# A minibinder against a Vibrio CENP-V/GFA domain-containing protein

One loop tyrosine stands out on the target, a CENP-V/GFA domain-containing protein from Vibrio. The starting minibinder, 70 residues folded into two helices and a long connecting loop, meets this tyrosine with both its first helix and its loop. All structures and outcomes here are computed predictions, untested by experiment.

Target sequence, possibly one domain of the protein: MVLGSCNCKAVQFRVTGDFKRIVNCHCKLCRKMNGAALSTYVAVLKTDFKLITGDLCFFDVTENARKHFCGKCGTPIFNSNPKYAGLNILHLGSLDMESLVDIKPDANIYAESKVSWLDSLSGLPTFEKAMG

Starting binder: NEELRELLEEAERRMEEALREAFARARAAGRLPSVPSPDGEFSFGGFSPEDAAVLSRLAEIIEELRRRLQ

Predicted starting complex, target first:
Amino acid sequence: MVLGSCNCKAVQFRVTGDFKRIVNCHCKLCRKMNGAALSTYVAVLKTDFKLITGDLCFFDVTENARKHFCGKCGTPIFNSNPKYAGLNILHLGSLDMESLVDIKPDANIYAESKVSWLDSLSGLPTFEKAMG
Amino acid sequence: NEELRELLEEAERRMEEALREAFARARAAGRLPSVPSPDGEFSFGGFSPEDAAVLSRLAEIIEELRRRLQ
Repeated sequence: MVLGSCNCKAVQFRVTGDFKRIVNCHCKLCRKMNGAALSTYVAVLKTDFKLITGDLCFFDVTENARKHFCGKCGTPIFNSNPKYAGLNILHLGSLDMESLVDIKPDANIYAESKVSWLDSLSGLPTFEKAMG
Repeated sequence: NEELRELLEEAERRMEEALREAFARARAAGRLPSVPSPDGEFSFGGFSPEDAAVLSRLAEIIEELRRRLQ
């Protein structure tokens, strides 16, 4: 069992069962819609996902992509696609920190659009806290 | 359109059951089945041919039912 929440905690959820796929998506739409160089998604069956508290708002990005998010703080929780009915595509960042230690992406998708500097992150100056 | 909504709900339940079985078989076979991306083309790549066919058929049924409900 894995727990997750939005930033303001109005939305809380749990996931049971195995994650079906964990991917880094490099597509341009995800980069723009999520405001990030890449998006890490965790695919789970809909019946393995349960809201504990709160409700989700949604926005239809395309006819095949609906984003579900907390209406109070905007934290994205999962995407859905009608052609994959029964699958919730969770944003990795909505999972609680204890869960993240065992989650590793197993593929990069849409890598044709990958931002090249992602390969150089380990070479950057690294600070345990704010730069100073 | 109550009858169409009931058919859509049943097709969606069948799709979820098919996905559960398809992912289990793909994992057992060491395959890397695809998942949807918001910007991506629809695909059932990486599943067995039999599972991909079932998933594709269910997706077509669901798409048609959704069109009729619009």

Each mutant is made from the best design so far and compared with it. Replacements are always in the binder.

## The first helix and the connecting loop

F23E puts a carboxylate in the first helix, where phenylalanine rests against target K20 and L87. The takeaway for F23E is that predicted binding deteriorates sharply. The mutant has no reliable bound arrangement, probably because a charged group cannot stand in for a ring against leucine and the hydrocarbon stem of lysine.

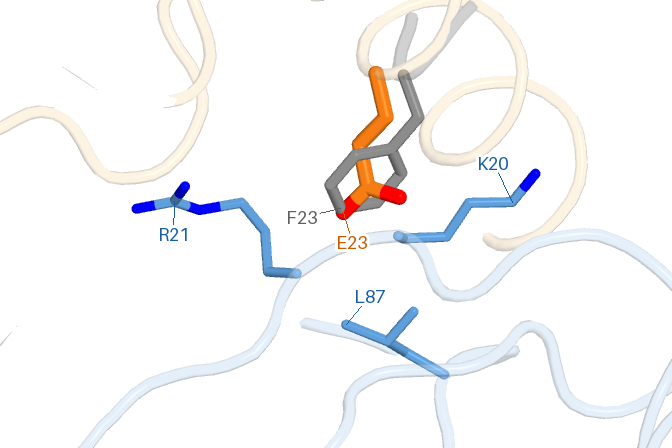
F23E overlaid on the earlier design's pose, with the old side chain gray, the new one orange, and target K20, R21 and L87 blue. In every panel, a dashed line is a polar contact in that particular model; a bond that most other predictions lack is treated as absent in the text.

P36V replaces a loop proline nestled against target N81, Y84 and I89. Its predicted classification is affinity-reducing. Valine touches target V23 instead, and binder S34 loses its hydrogen bond to target Y84. The proline ring may hold the loop in a shape that fits this surface.

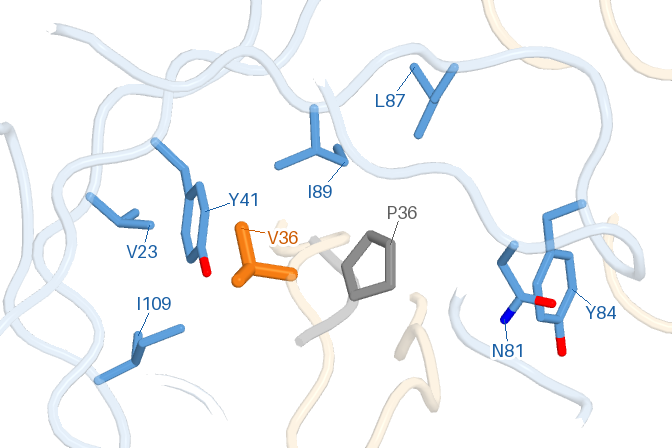
P36V among target residues including V23, N81, Y84 and I89.

E16D, R20P and A59R come together. Binder E16 hydrogen-bonds to target K46 and T47, binder R20 contacts target L45 and T47, and binder A59, in the second helix, grazes target K83. For binding to the target, the set is predicted to be inconsequential. Aspartate trades the hydrogen bonds for a salt bridge to K46, proline keeps the L45 contact, and the new arginine leans on K83. Gains and losses may cancel, and the starting design stays.

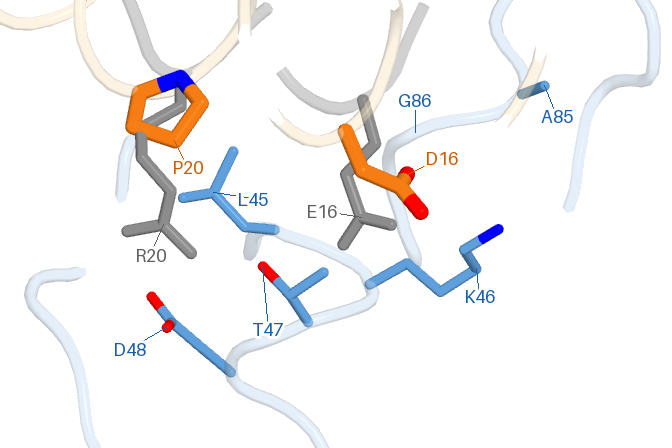
E16D and R20P beside target L45, K46 and T47.

The next mutant combines L19Y, at a first-helix leucine lying against target Y84, with E41M and F47M, at loop residues that skim target Y110 and Y84 respectively. The takeaway is that computed binding deteriorates greatly. No dependable pose emerges. The larger tyrosine may crowd the interface, but the three effects cannot be separated here.

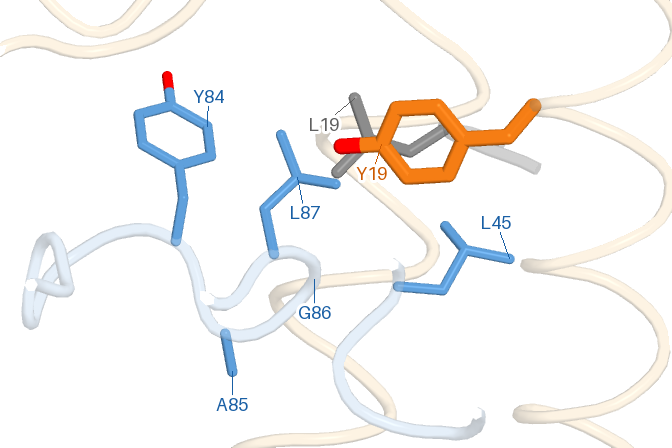
L19Y near target L45, Y84 and L87.

R27K changes a first-helix arginine that forms a salt bridge with target D18 and a hydrogen bond to the backbone of target F19. It classifies as affinity-neutral in the prediction and is not kept. Lysine preserves the salt bridge, suggesting that positive charge is enough here. Binder E16 loses touch with target T47 at no evident cost.

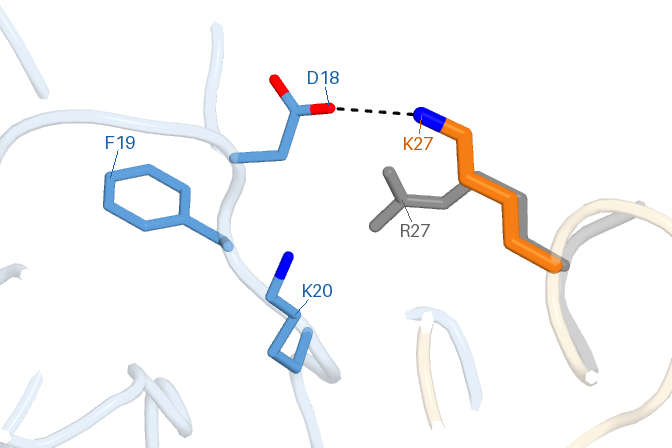
R27K with target D18, F19 and K20.

G40W places an indole at a loop glycine that only brushes target Y110. For modelled binding, this is very harmful. The binder can no longer be placed with confidence, perhaps because the loop needs glycine's backbone freedom or lacks room for the ring.

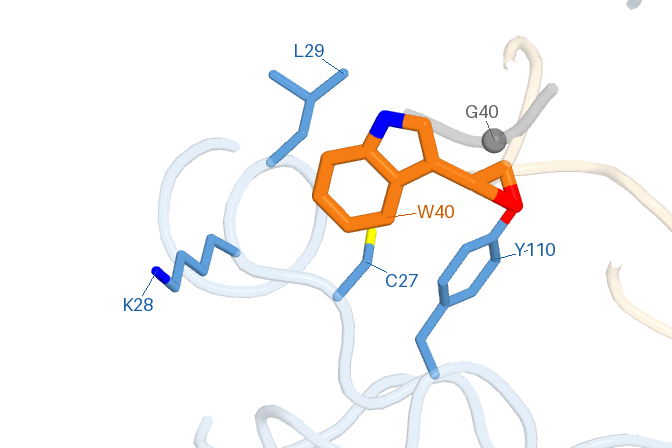
G40W near target C27, K28, L29 and Y110.

P36I returns to the proline against target N81, Y84 and I89. Here the takeaway is that expected binding deteriorates. The pose is too uncertain to give contacts. Isoleucine, like valine, is hydrophobic and branched, so both results suggest that proline's shape matters beyond its nonpolar character.

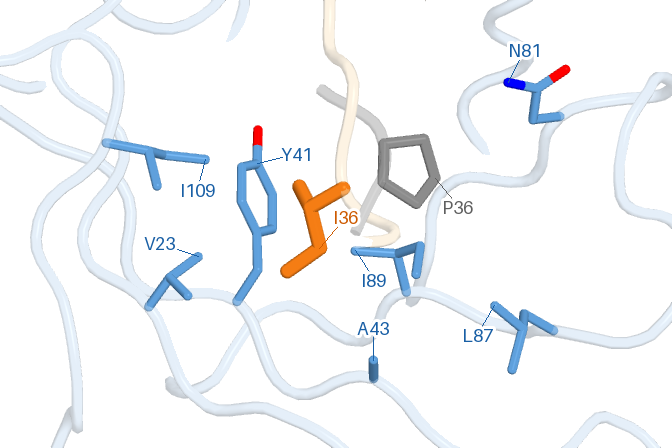
P36I among target residues including V23, N81 and I89.

F47M now appears alone, at the loop phenylalanine on the fringe of target Y84. Its computed classification is affinity-reducing. Methionine makes no lasting target contact, and the hydrogen bond from binder S34 to target Y84 disappears. The ring may support the loop from within the binder. This loss is smaller than in the earlier combination, so L19Y, E41M or both probably added damage there.

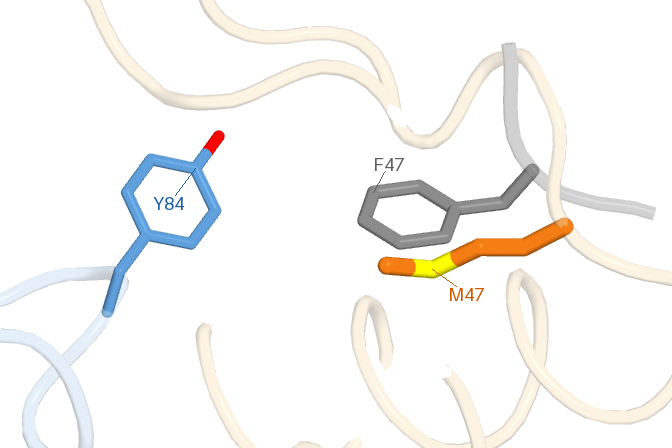
F47M beside target Y84.

F23R brings a positive charge to the helix position that covers target K20 and L87. For binding to the target, it is predicted to be severely harmful. No trustworthy pose results. With either charge faring badly, the likely requirement is nonpolar packing.

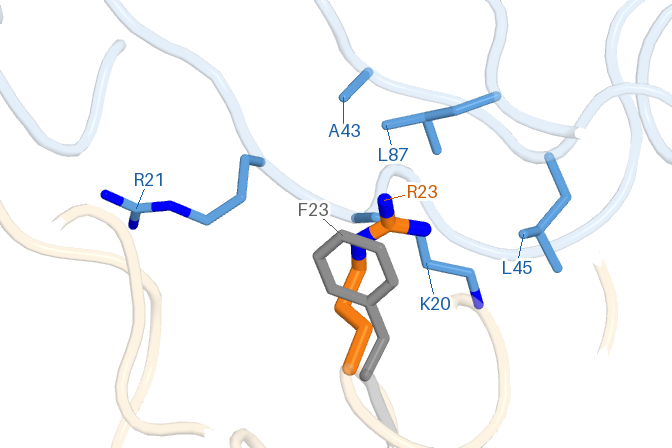
F23R overlaid on the earlier design's pose, near target K20, R21 and L87.

F47I substitutes a branched side chain for the ring at the edge of target Y84. The takeaway is a steep fall in predicted binding. The complex has no well-defined arrangement. So faint a target contact cannot explain this, but a structural role for the ring would fit both isoleucine and methionine.

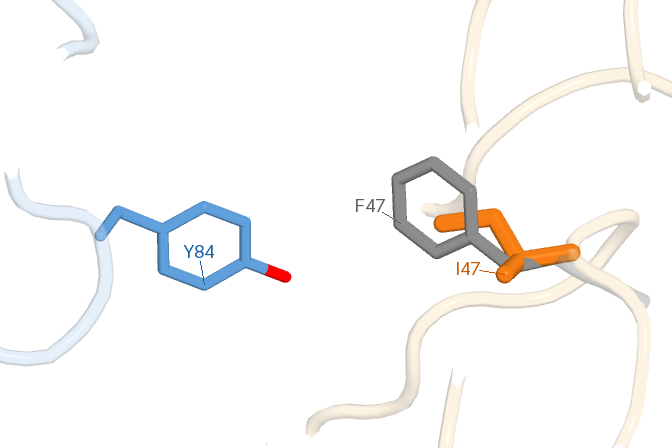
F47I overlaid on the earlier design's pose, with target Y84.

## The loop along target Y84 and L29

F42D exchanges a loop phenylalanine lying on target K83 and Y84 for a small acid. Its predicted classification is affinity-enhancing, and it becomes the best design so far. Aspartate has no persistent target contact in this mutant, while binder E16 gains packing against target K46. These contacts do not readily explain the gain, though a polar residue may suit the loop better.

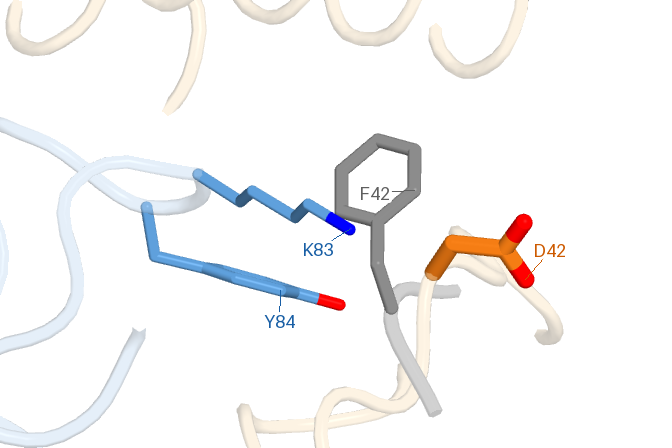
F42D with target K83 and Y84.

P38L, made with F42D in place, removes a loop proline that touches target C27, L29 and C30 and makes a backbone hydrogen bond to target T62. For computed binding, it is beneficial, and it is carried forward. Leucine keeps target L29 and C30 and reaches M33, A65, K67 and N79. It appears to fill a largely nonpolar recess more completely, outweighing the lost hydrogen bond.

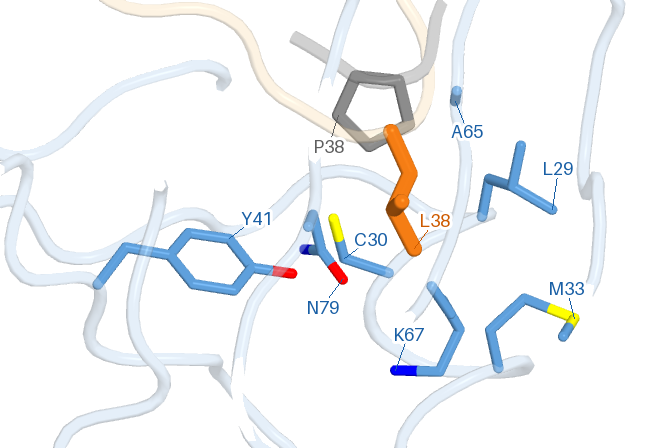
P38L among target residues including L29, C30, M33, K67 and N79.

E10I, D39G and G45E are added next. Binder D39 rests on target L29, whereas binder E10 in the first helix and G45 in the loop have no regular partner. The takeaway is that predicted binding improves, and all three are kept. Glycine only skims target C27 and L29, and the other two remain out of contact. Flexibility beside binder L38 might help, but the contacts offer no clear explanation and no single replacement can be credited.

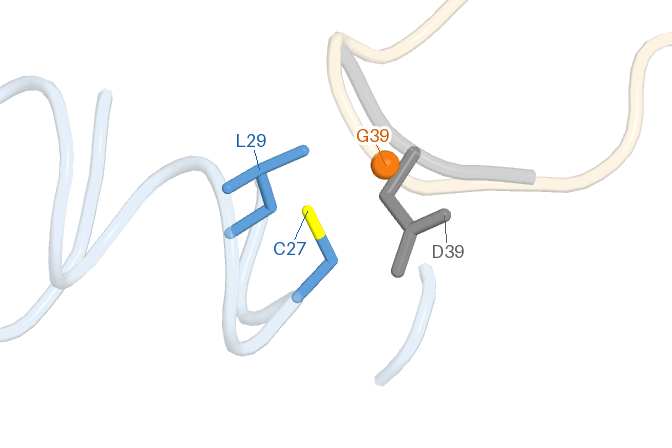
D39G beside target C27 and L29.

## The helix faces and the recess at target M33

M15Q, E16L and F23L all alter the first helix. The methionine touches target A85, the glutamate hydrogen-bonds to target K46 and T47, and the phenylalanine covers target K20 and L87. The modelled classification is strongly affinity-reducing. Glutamine adds a hydrogen bond to the backbone of target K83, but binder L16 cannot make glutamate's hydrogen bonds and binder L23 misses target L87. Either loss could contribute.

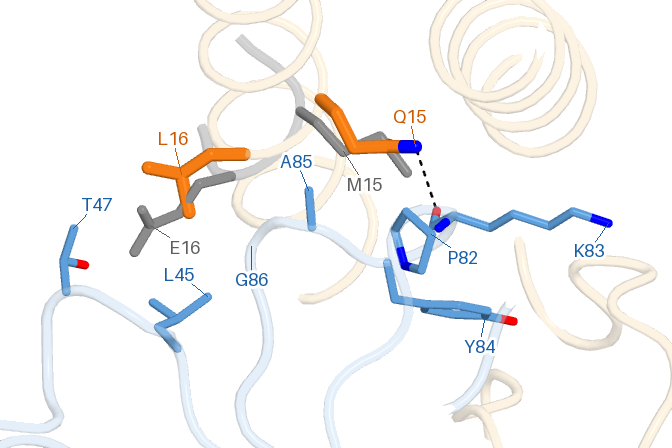
E16L and M15Q near target T47, K83, A85 and G86.

R20Y, F23W and S34N replace the arginine against target L45, the phenylalanine against target K20 and L87, and the loop serine bonded to target Y84. For binding, the combination is predicted to be very harmful. Tyrosine stays on L45, tryptophan trades L87 for target R21, and asparagine loses the hydrogen bond. Binder E16 also swaps its hydrogen bonds for a salt bridge with target K46, so the bulkier rings may be shifting the helix.

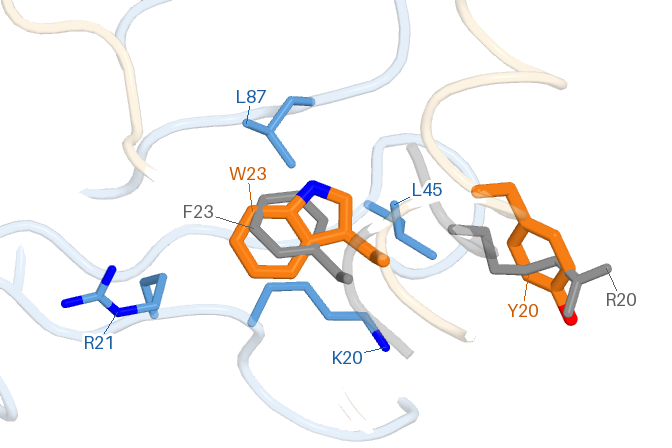
F23W and R20Y with target K20, R21, L45 and L87.

I62R lengthens and charges a second-helix residue in light contact with target P82 and A85. The takeaway is that expected binding deteriorates badly. Arginine lies against both and hydrogen-bonds to the P82 backbone, yet binder E12 leaves target A85 and binder E16 loses its bonds to the backbone of target K46 and T47. The new contacts may come at the expense of the first helix's seating.

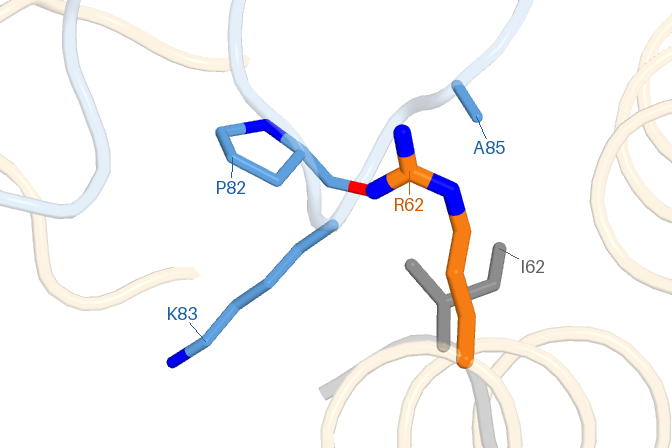
I62R beside target P82, K83 and A85.

L38Y changes the loop leucine in the recess at target M33, while I62M and R66Y change second-helix residues that respectively graze and rest on target P82. The mutant's predicted classification is affinity-reducing. Binder Y38 adds target V61, A65 and a hydrogen bond to N79. Binder M62 meets target A85, and binder Y66 stays on target P82. The richer contacts do not explain the decline, although binder E16 loses its bond to the backbone of target K46.

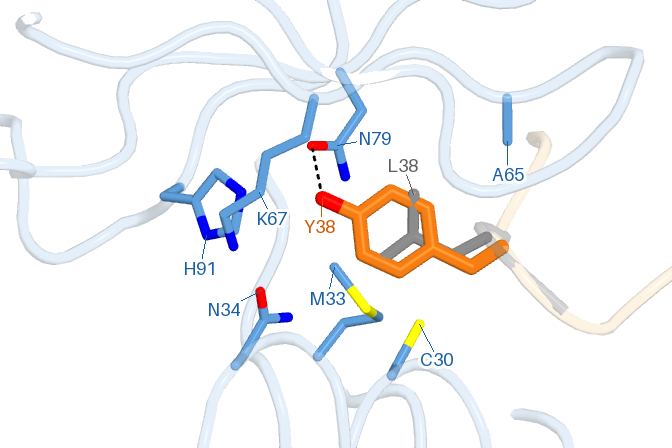
L38Y among target residues including C30, M33, A65 and N79.

M15L puts a branched side chain at the first-helix methionine touching target A85. For modelled binding, it is harmful. Leucine spreads across target K83, Y84 and A85, but binder E16 loses its hydrogen bonds. Binder E63 gains a salt bridge to target K83 while approaching the target's own E63, a like charge. Leucine's shape may nudge the helices out of position.

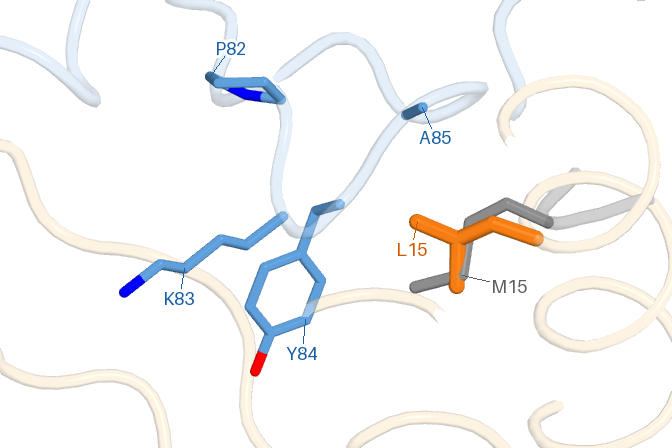
M15L with target P82, K83, Y84 and A85.

## The whole interface

The best design overall carries E10I, P38L, D39G, F42D and G45E. It is predicted to bind far better than the start, with a confidently modelled interface. In this complex, binder D42 does reach the target, hydrogen-bonding to N81 and resting against Y84.

Final binder: NEELRELLEIAERRMEEALREAFARARAAGRLPSVPSLGGEDSFEGFSPEDAAVLSRLAEIIEELRRRLQ

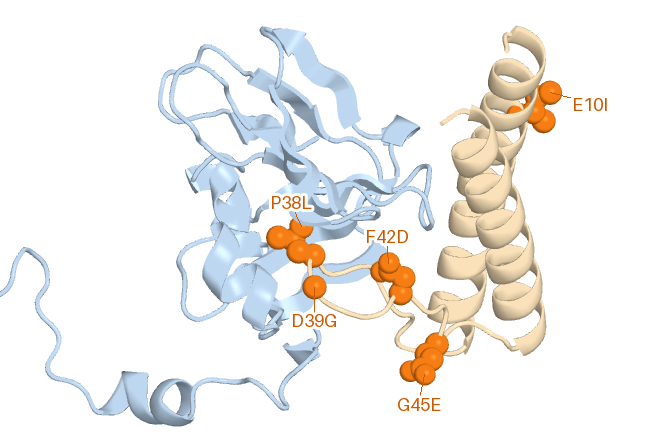
The final complex, with the target pale blue, the binder pale orange, and side chains that differ from the start as orange spheres.

On the binder's first helix, the predictions favor phenylalanine at 23 against target K20 and L87, methionine at 15 against target A85, and a positive charge at 27 opposite target D18. An acid at 16 appears to suit target K46 and T47, though its hydrogen bonds are lost in neutral mutants as well as poorer ones.

In the binder's loop, they favor proline at 36 beside target Y84, leucine at 38 in the recess at target M33, glycine at 40, aspartate over phenylalanine at 42, and phenylalanine at 47. They disfavor charge at binder position 23, arginine at 62, tryptophan at 40, and the aliphatic substitutes tried at 15, 36 and 47. Extra contacts appear worthwhile only when the loop and first helix stay well seated around target Y84.